# Fitting a nanobody to a mixed polar and nonpolar site on Syd

The site on the SecY-interacting protein Syd from Eubacteriales poses a problem of mixed chemistry. A helix presents acidic, amide and hydrophobic side chains together, beside loops that offer leucines, prolines and backbone hydrogen-bonding groups. A binder must cover the nonpolar surface without stranding polar groups. All structures and binding effects described here are computed, and none has been measured.

Target sequence: MSMKEAFDAFFEEMTQNWLQKRGIPPQAPCNEKRRPTGLFLLETLNDKGYAQWSPKEQESKVDFKEIENKLGFSIHPQIKEFLSTYWFLPLDGIIHTTSGEVELRLSGLTMYTNIEERIKSSFNSEGTHYLTDHKYFLIGTFCSIGGDDSFLVQVNNDTGEVTAVEVMDKVSIKLANSIEELLRNMKGIW

Starting nanobody: QVQLQESGGGLVQPGGSLRLSCAASGSSISTAVVGWYRQAPGKQREPVAISFPSGTLYYAEPVKGRFTISRDNAQNKVYLQMNSLKPEDTAVYYCWLLNIGKVLYSWGQGTQVTVSS

Here is the predicted structure of the unmutated complex.
Amino acid sequence: MSMKEAFDAFFEEMTQNWLQKRGIPPQAPCNEKRRPTGLFLLETLNDKGYAQWSPKEQESKVDFKEIENKLGFSIHPQIKEFLSTYWFLPLDGIIHTTSGEVELRLSGLTMYTNIEERIKSSFNSEGTHYLTDHKYFLIGTFCSIGGDDSFLVQVNNDTGEVTAVEVMDKVSIKLANSIEELLRNMKGIW
Amino acid sequence: QVQLQESGGGLVQPGGSLRLSCAASGSSISTAVVGWYRQAPGKQREPVAISFPSGTLYYAEPVKGRFTISRDNAQNKVYLQMNSLKPEDTAVYYCWLLNIGKVLYSWGQGTQVTVSS
Repeated sequence: MSMKEAFDAFFEEMTQNWLQKRGIPPQAPCNEKRRPTGLFLLETLNDKGYAQWSPKEQESKVDFKEIENKLGFSIHPQIKEFLSTYWFLPLDGIIHTTSGEVELRLSGLTMYTNIEERIKSSFNSEGTHYLTDHKYFLIGTFCSIGGDDSFLVQVNNDTGEVTAVEVMDKVSIKLANSIEELLRNMKGIW
Repeated sequence: QVQLQESGGGLVQPGGSLRLSCAASGSSISTAVVGWYRQAPGKQREPVAISFPSGTLYYAEPVKGRFTISRDNAQNKVYLQMNSLKPEDTAVYYCWLLNIGKVLYSWGQGTQVTVSS
């Protein structure tokens, strides 16, 4: 299954949930004047500052060879696909594990994102505990397991494995074998 | 820009049937979420039936078993077959489209459905 197919399935399920429970497509807090994203349906802005939004397929190709040359290391194909398929706001979802429900938020990728800078910041995140020598890519800024919300979501750059990592002790809990599998297993909230 | 044009509304007796049509132009519906909302007097607009690109269908509880949504991707049209109509179904019915992946959505102008003796 391709990354695009995994995104398409996730976005469709998220939209189904929102329509069923709220009668509208997904909405989020909207601040396009200060932090433009390019993804909001601005005519839907309500009196509480929320507007409906939708992801957008990327049309331009990202030159990962140039980025890898500048950075001096290779980037896992799953990470490249994740960064080059859609523009989207942060993705909230739930997955089921043997330890129970896991609630997580994957970081967004807006139309104004500098992809090279996103790659740099995500490989150098404090959430990976130590300098990782480019081994881990931070993909999610929030993860709650059993009510414990001290976890982040990272991707192993060598294997593509997705894990929840506890910030202080680097305790690692496997969430998926790949980003594509993670998206297929996530159920969009609302 | 996508344009949506509804047709097929009108006055019908309780127990009757109507078939609404929506013609889309400016974008293909094959990859879009399409469907029907309605707005009764004094009420908020609510979803009635939605067709997803995957083939998944959604129906609001009050219309399950009575209404059938279908799409014709080749002709770029969406249909709502409404059977066993009740006075509670009286509303303006709107065709609606959301193209996930293109930040594109649109409403039709609406077609009145009145179910009355």

Residues are numbered sequentially along each chain, without an antibody numbering scheme. Each mutant is built on, and compared with, the best design so far, called the reference.

## Phe52 to Tyr and Tyr105 to Ile

This pair gives a large predicted loss. In the reference, CDR2's Phe52 rests on the target helix at Glu12, Thr15, Gln16 and Leu19, while CDR3's Tyr105 lies against target Leu41, Glu43 and Thr44. The mutant has no reliable pose, so the effects of adding a hydroxyl and removing a ring cannot be separated.

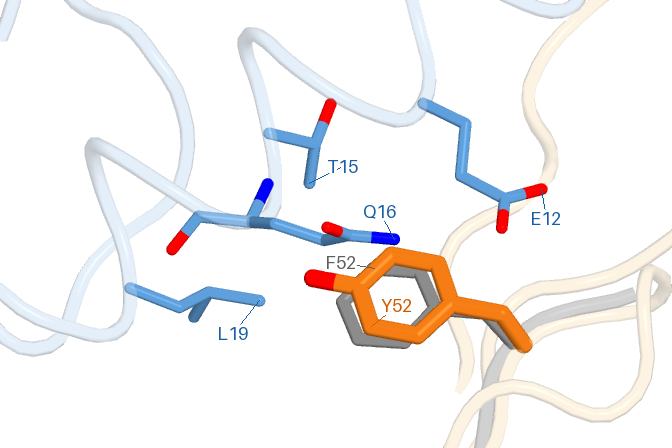
Phe52 to Tyr, overlaid on the reference pose by target Glu12, Thr15, Gln16 and Leu19, with the old side chain gray, the new orange and the target's residues blue. The close-ups each come from a single predicted structure, whose polar contacts are dashed; the description keeps to bonds found in a majority of the models.

## Thr56 to Lys and Tyr105 to Gln

The modelled interaction gets much weaker. Binder Thr56, which touches target Gln16, becomes long and cationic, while an amide replaces the ring at 105. With the placement uncertain, contacts cannot explain the loss.

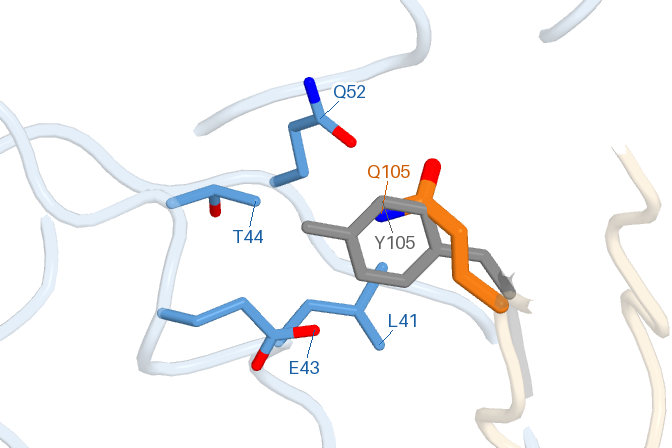
Tyr105 to Gln, with target Leu41, Glu43, Thr44 and Gln52.

## Tyr58 to Phe and Val103 to Ala

This mutant scores above the reference and replaces it. Binder residue 58 stays against target Gln20 without its hydroxyl, suggesting that the ring suffices. In CDR3, Val103 presses on target Leu39 and Lys56, whereas Ala only grazes Leu41, Ser54 and Pro55. A smaller side chain may let the loop settle, though either mutation could supply the gain.

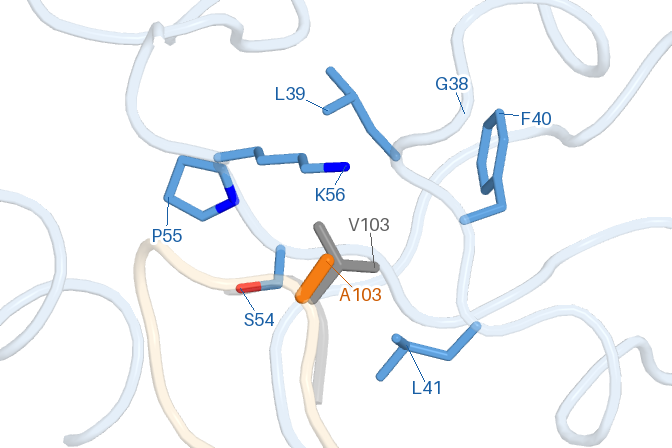
Val103 to Ala, with target Leu39, Leu41, Ser54, Pro55 and Lys56.

## Phe52 to Leu and Tyr105 to Phe

These mutations are expected to hurt badly, and no dependable pose emerges. Leu offers less flat surface than Phe to target Glu12, Thr15 and Gln16. Binder residue 105 loses only its hydroxyl, near target Leu41 and Glu43. Either change could be responsible.

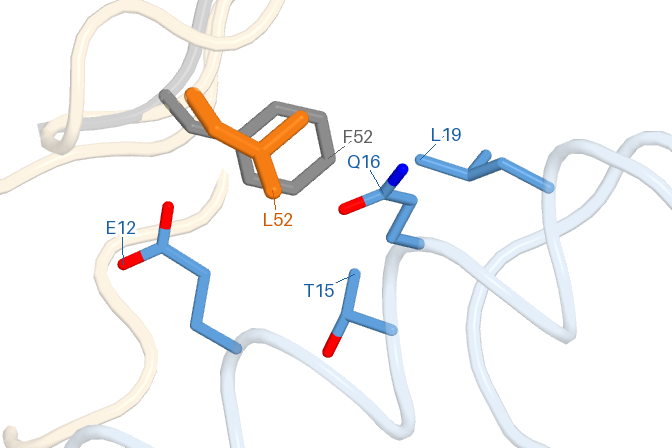
Phe52 to Leu, with target Glu12, Thr15, Gln16 and Leu19.

## Ile100 to Val and Tyr105 to Ser

The mutant scores far below the reference. Binder Ile100 spans target Phe11, Thr15 and Pro55, linking helix and loop. Shortening it while removing the ring at 105 plausibly sacrifices nonpolar coverage, but the model is too uncertain to show this.

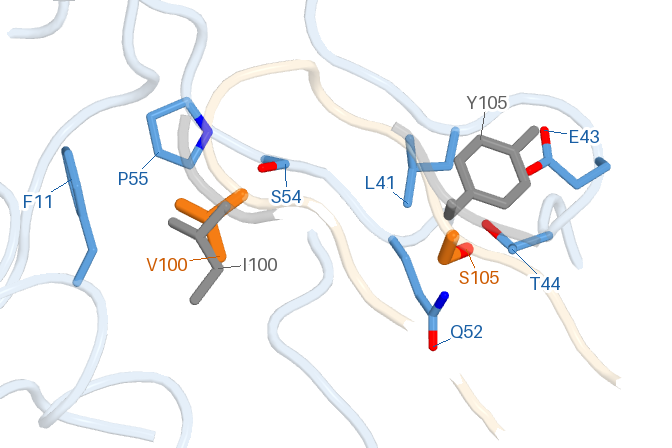
Ile100 to Val and Tyr105 to Ser, with target Phe11, Leu41, Glu43 and Pro55.

## Ala103 to Pro and Tyr105 to Gln

The result is a predicted loss. Binder Pro103 meets target Leu39 and Lys56, as Val once did. Gln105 retains target Leu41, gives up Glu43 and hydrogen-bonds to Gln52. Binder Lys102 gains backbone hydrogen bonds with target Ser54 and Pro55, but Ile100 leaves Pro55. The new bonds may not repay that lost packing.

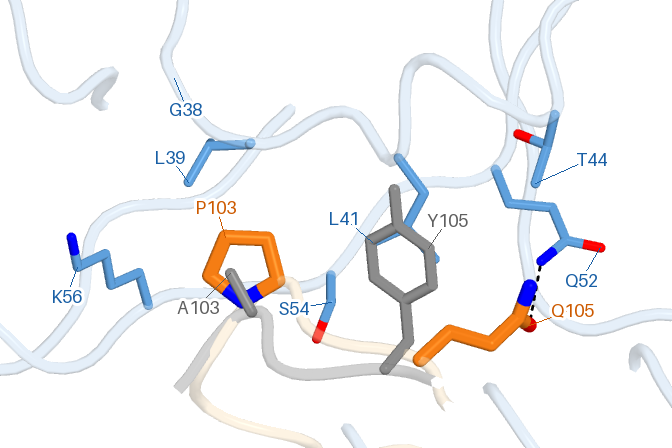
Ala103 to Pro and Tyr105 to Gln, with target Leu39, Leu41, Gln52 and Lys56.

## Phe52 to Arg and Asn99 to Phe

A large loss is predicted, with no credible pose. Arg puts a flexible, charged chain where the binder's ring covers the helix, which may be costly despite nearby target Glu12. Binder Asn99 merely brushes target Ser54, and the effect of enlarging it is unresolved.

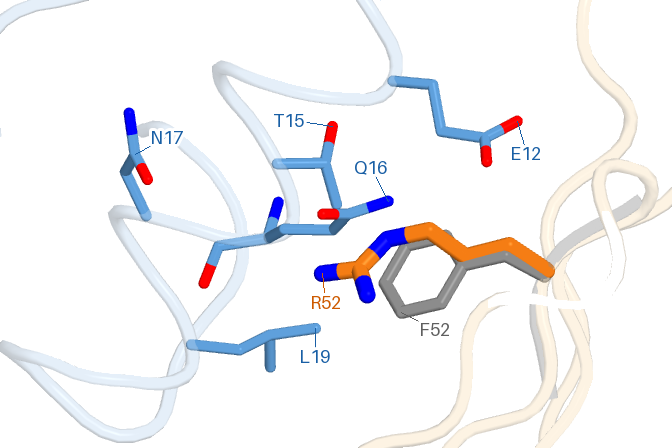
Phe52 to Arg, overlaid on the reference pose by target Glu12, Thr15, Gln16 and Leu19.

## Phe52 to Tyr and Thr56 to Asp

The modelled interaction gets stronger, making this mutant the reference. Binder Tyr52 lies on target Glu12, Gln16 and Leu19, leaving Thr15, and hydrogen-bonds to Gln20. Asp56 turns a packing contact with target Gln16 into a hydrogen bond, although it sits near the like-charged Glu12. Pairing with the helix's amides may outweigh that repulsion.

Elsewhere, binder Ser54 gains a backbone hydrogen bond to target Glu12, Trp96 shifts from target Pro25 to Leu19, and Tyr105 trades target Glu43 for Pro25. Tyr52 is thus acceptable here, so its earlier loss probably reflects Ile105 or the different background.

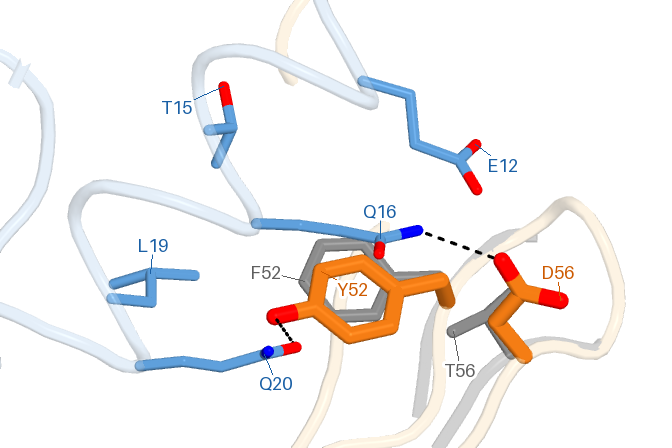
Phe52 to Tyr and Thr56 to Asp, with target Glu12, Gln16, Leu19 and Gln20.

## Asp56 to Asn and Leu98 to Arg

This mutant falls far below the reference in score and cannot be placed reliably. Asn would remove the repulsion from target Glu12, but Arg brings charge to where binder Leu98 contacts the nonpolar target residues Pro25 and Leu41. That mismatch is the likelier cause, though it is not isolated.

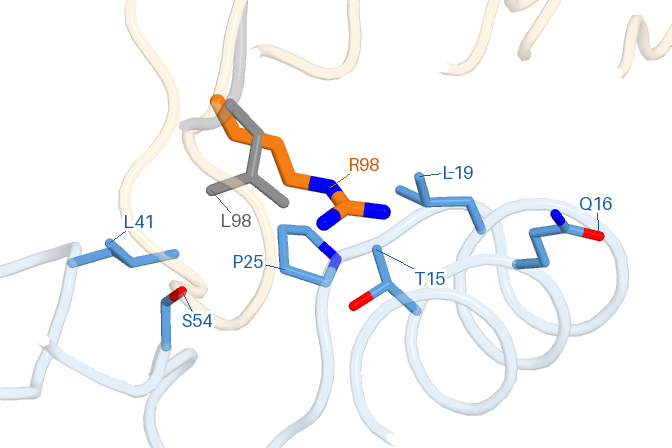
Leu98 to Arg, overlaid on the reference pose by target Leu19, Pro25 and Leu41.

## Ile100 to Asn and Tyr105 to Leu

The predicted loss is severe, and the pose is undetermined. Asn is probably a poor substitute for binder Ile100 against target Phe11 and Pro55. Leu105 simultaneously removes the ring that covers target Pro25 and Leu41.

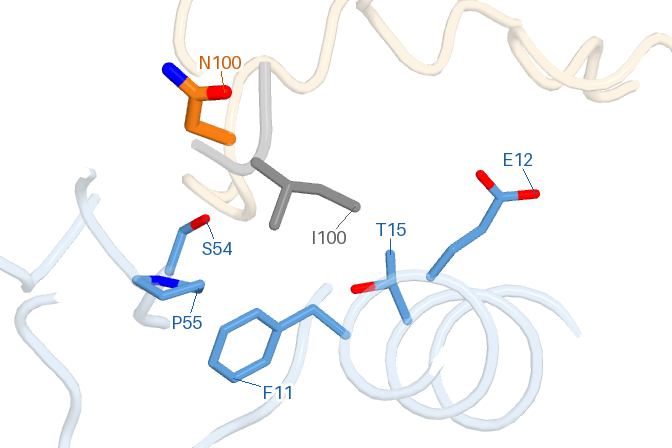
Ile100 to Asn, overlaid on the reference pose by target Phe11, Thr15 and Pro55.

## Tyr52 to Glu and Tyr105 to Lys

The modelled interaction weakens sharply, leaving no trustworthy pose. Both binder rings give way to charges that look unsuitable: Glu52 would approach target Glu12, and Lys105 would face target Pro25 and Leu41.

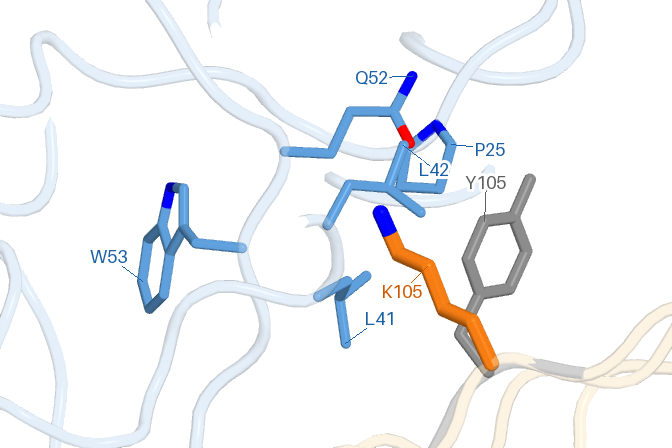
Tyr105 to Lys, overlaid on the reference pose by target Pro25, Leu41 and Leu42.

## Tyr52 to His and Lys102 to Trp

These mutations are expected to hurt, and the nanobody docks differently. Binder His52 leaves the helix to hydrogen-bond with target Asp149. Lys102 only skims target Pro55 and Lys56, whereas Trp102 lies against Arg35, Leu89, Pro90 and Gly108 to Thr110. These contacts belong to another binding mode and apparently do not compensate for the original ones.

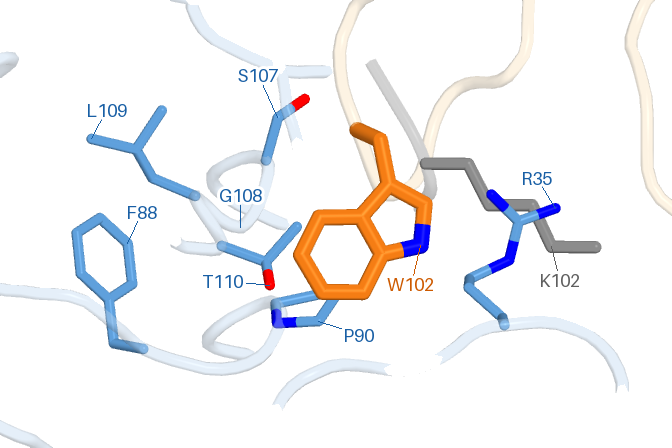
Lys102 to Trp, with the old binder overlaid on the new pose by target Arg35, Pro90, Leu109 and Thr110.

## Ser54 to Gly and Ala103 to Leu

The mutant scores much lower than the reference, without a settled pose. Gly removes the hydroxyl by which binder Ser54 bonds to target Glu12. Leu103 may crowd the space where Ala lightly touches target Gly38, Leu41 and Ser54 to Lys56.

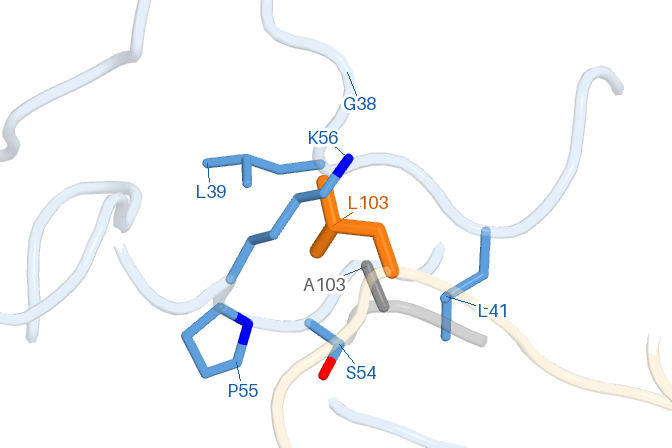
Ala103 to Leu, overlaid on the reference pose by target Gly38, Leu41, Ser54 and Pro55.

## Ala103 to Pro and Tyr105 to Gln, with Tyr52 and Asp56 present

On this background the pair brings a large predicted loss. Pro removes the binder's backbone NH and stiffens CDR3 beside target Pro55, while Gln replaces the ring on target Pro25 and Leu41. The uncertain pose leaves the cause open.

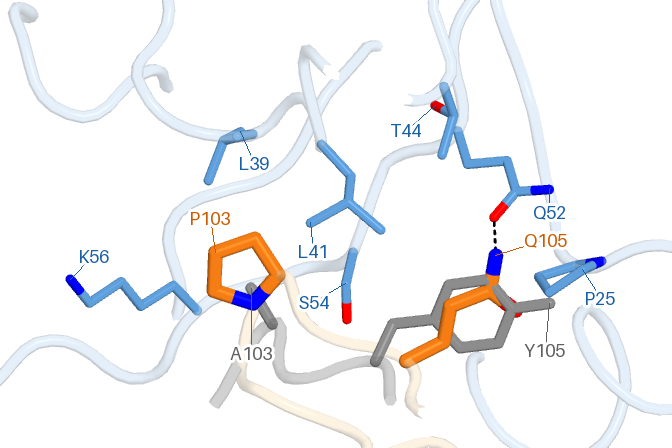
Ala103 to Pro and Tyr105 to Gln, with target Pro25, Leu39, Leu41 and Lys56.

## Pro53 to Asp and Ile100 to Tyr

Together these are expected to hurt greatly, and no convincing pose is found. Binder Pro53 just reaches target Glu12, so Asp would add another negative charge there. Tyr100 may be too bulky between target Phe11 and Pro55.

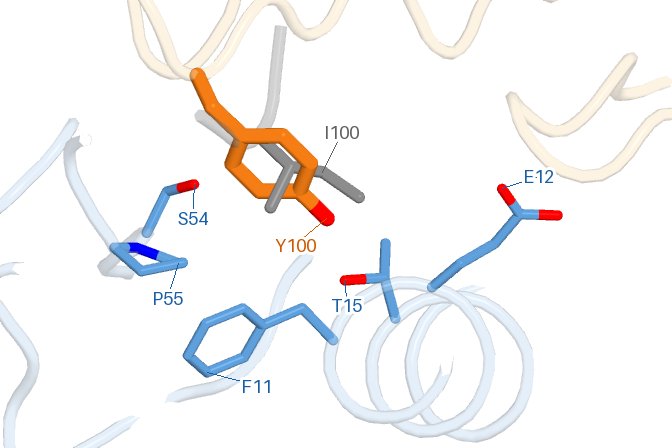
Ile100 to Tyr, overlaid on the reference pose by target Phe11, Thr15 and Pro55.

## Asn99 to Phe and Tyr105 to Gln

A predicted gain makes this mutant the reference. Binder Phe99, like Asn, scarcely contacts target Ser54, while residue 105 moves from target Pro25 and Leu41 to Leu42. Binder Ile100 adds contact with target Glu12, and Tyr52 loses its hydrogen bond to target Gln20. These contacts do not clearly explain the gain. Both mutations appear earlier in losing pairs, so their value seems to depend on context.

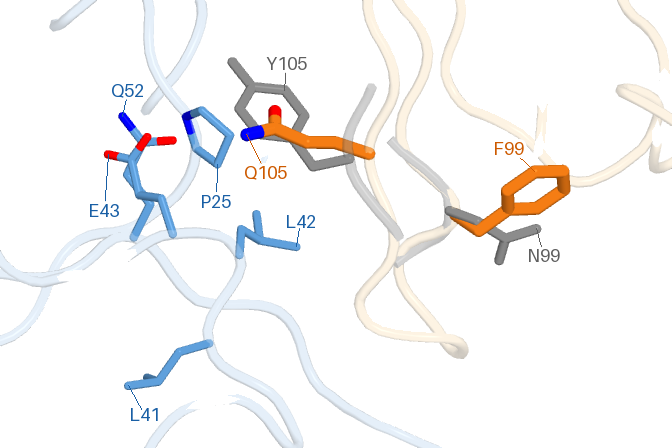
Asn99 to Phe and Tyr105 to Gln, with target Pro25, Leu41 and Leu42.

## The resulting design

The best design carries Tyr52, Asp56, Phe58, Phe99, Ala103 and Gln105. It scores far above the starting nanobody, with a confidently predicted interface.

Final nanobody: QVQLQESGGGLVQPGGSLRLSCAASGSSISTAVVGWYRQAPGKQREPVAISYPSGDLFYAEPVKGRFTISRDNAQNKVYLQMNSLKPEDTAVYYCWLLFIGKALQSWGQGTQVTVSS

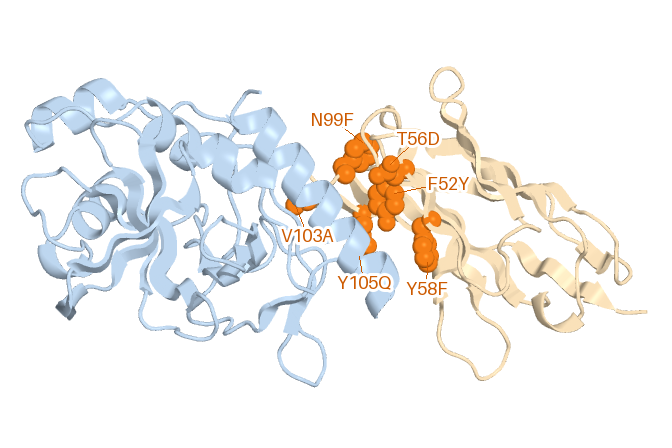
The final complex, with the target pale blue, the binder pale orange and the mutated side chains as orange spheres.

## What the target asks of a binder

Along the helix, the predictions favor an aromatic Tyr or Phe at binder position 52, a serine at 54 bonding to target Glu12, an acceptor such as Asp56 for target Gln16, and a ring at 58 against target Gln20. Binder Ile50 and Trp96 cover target Leu19, while framework Tyr37 and Pro47 meet target Gly23.

In CDR3, they favor nonpolar Leu98 against target Pro25 and Leu42, and Ile100 between target Phe11 and Pro55. The small binder residues Gly101 and Ala103 form backbone hydrogen bonds with target Glu57 and Pro55, respectively. Gln105, against target Leu42, is favored only in the company of Phe99.

The predictions discourage losing the Phe or Tyr ring at binder position 52, charging 98, replacing Ile100, enlarging 103 and most replacements of Tyr105. Because every mutation is tested in a pair, these preferences remain inferences.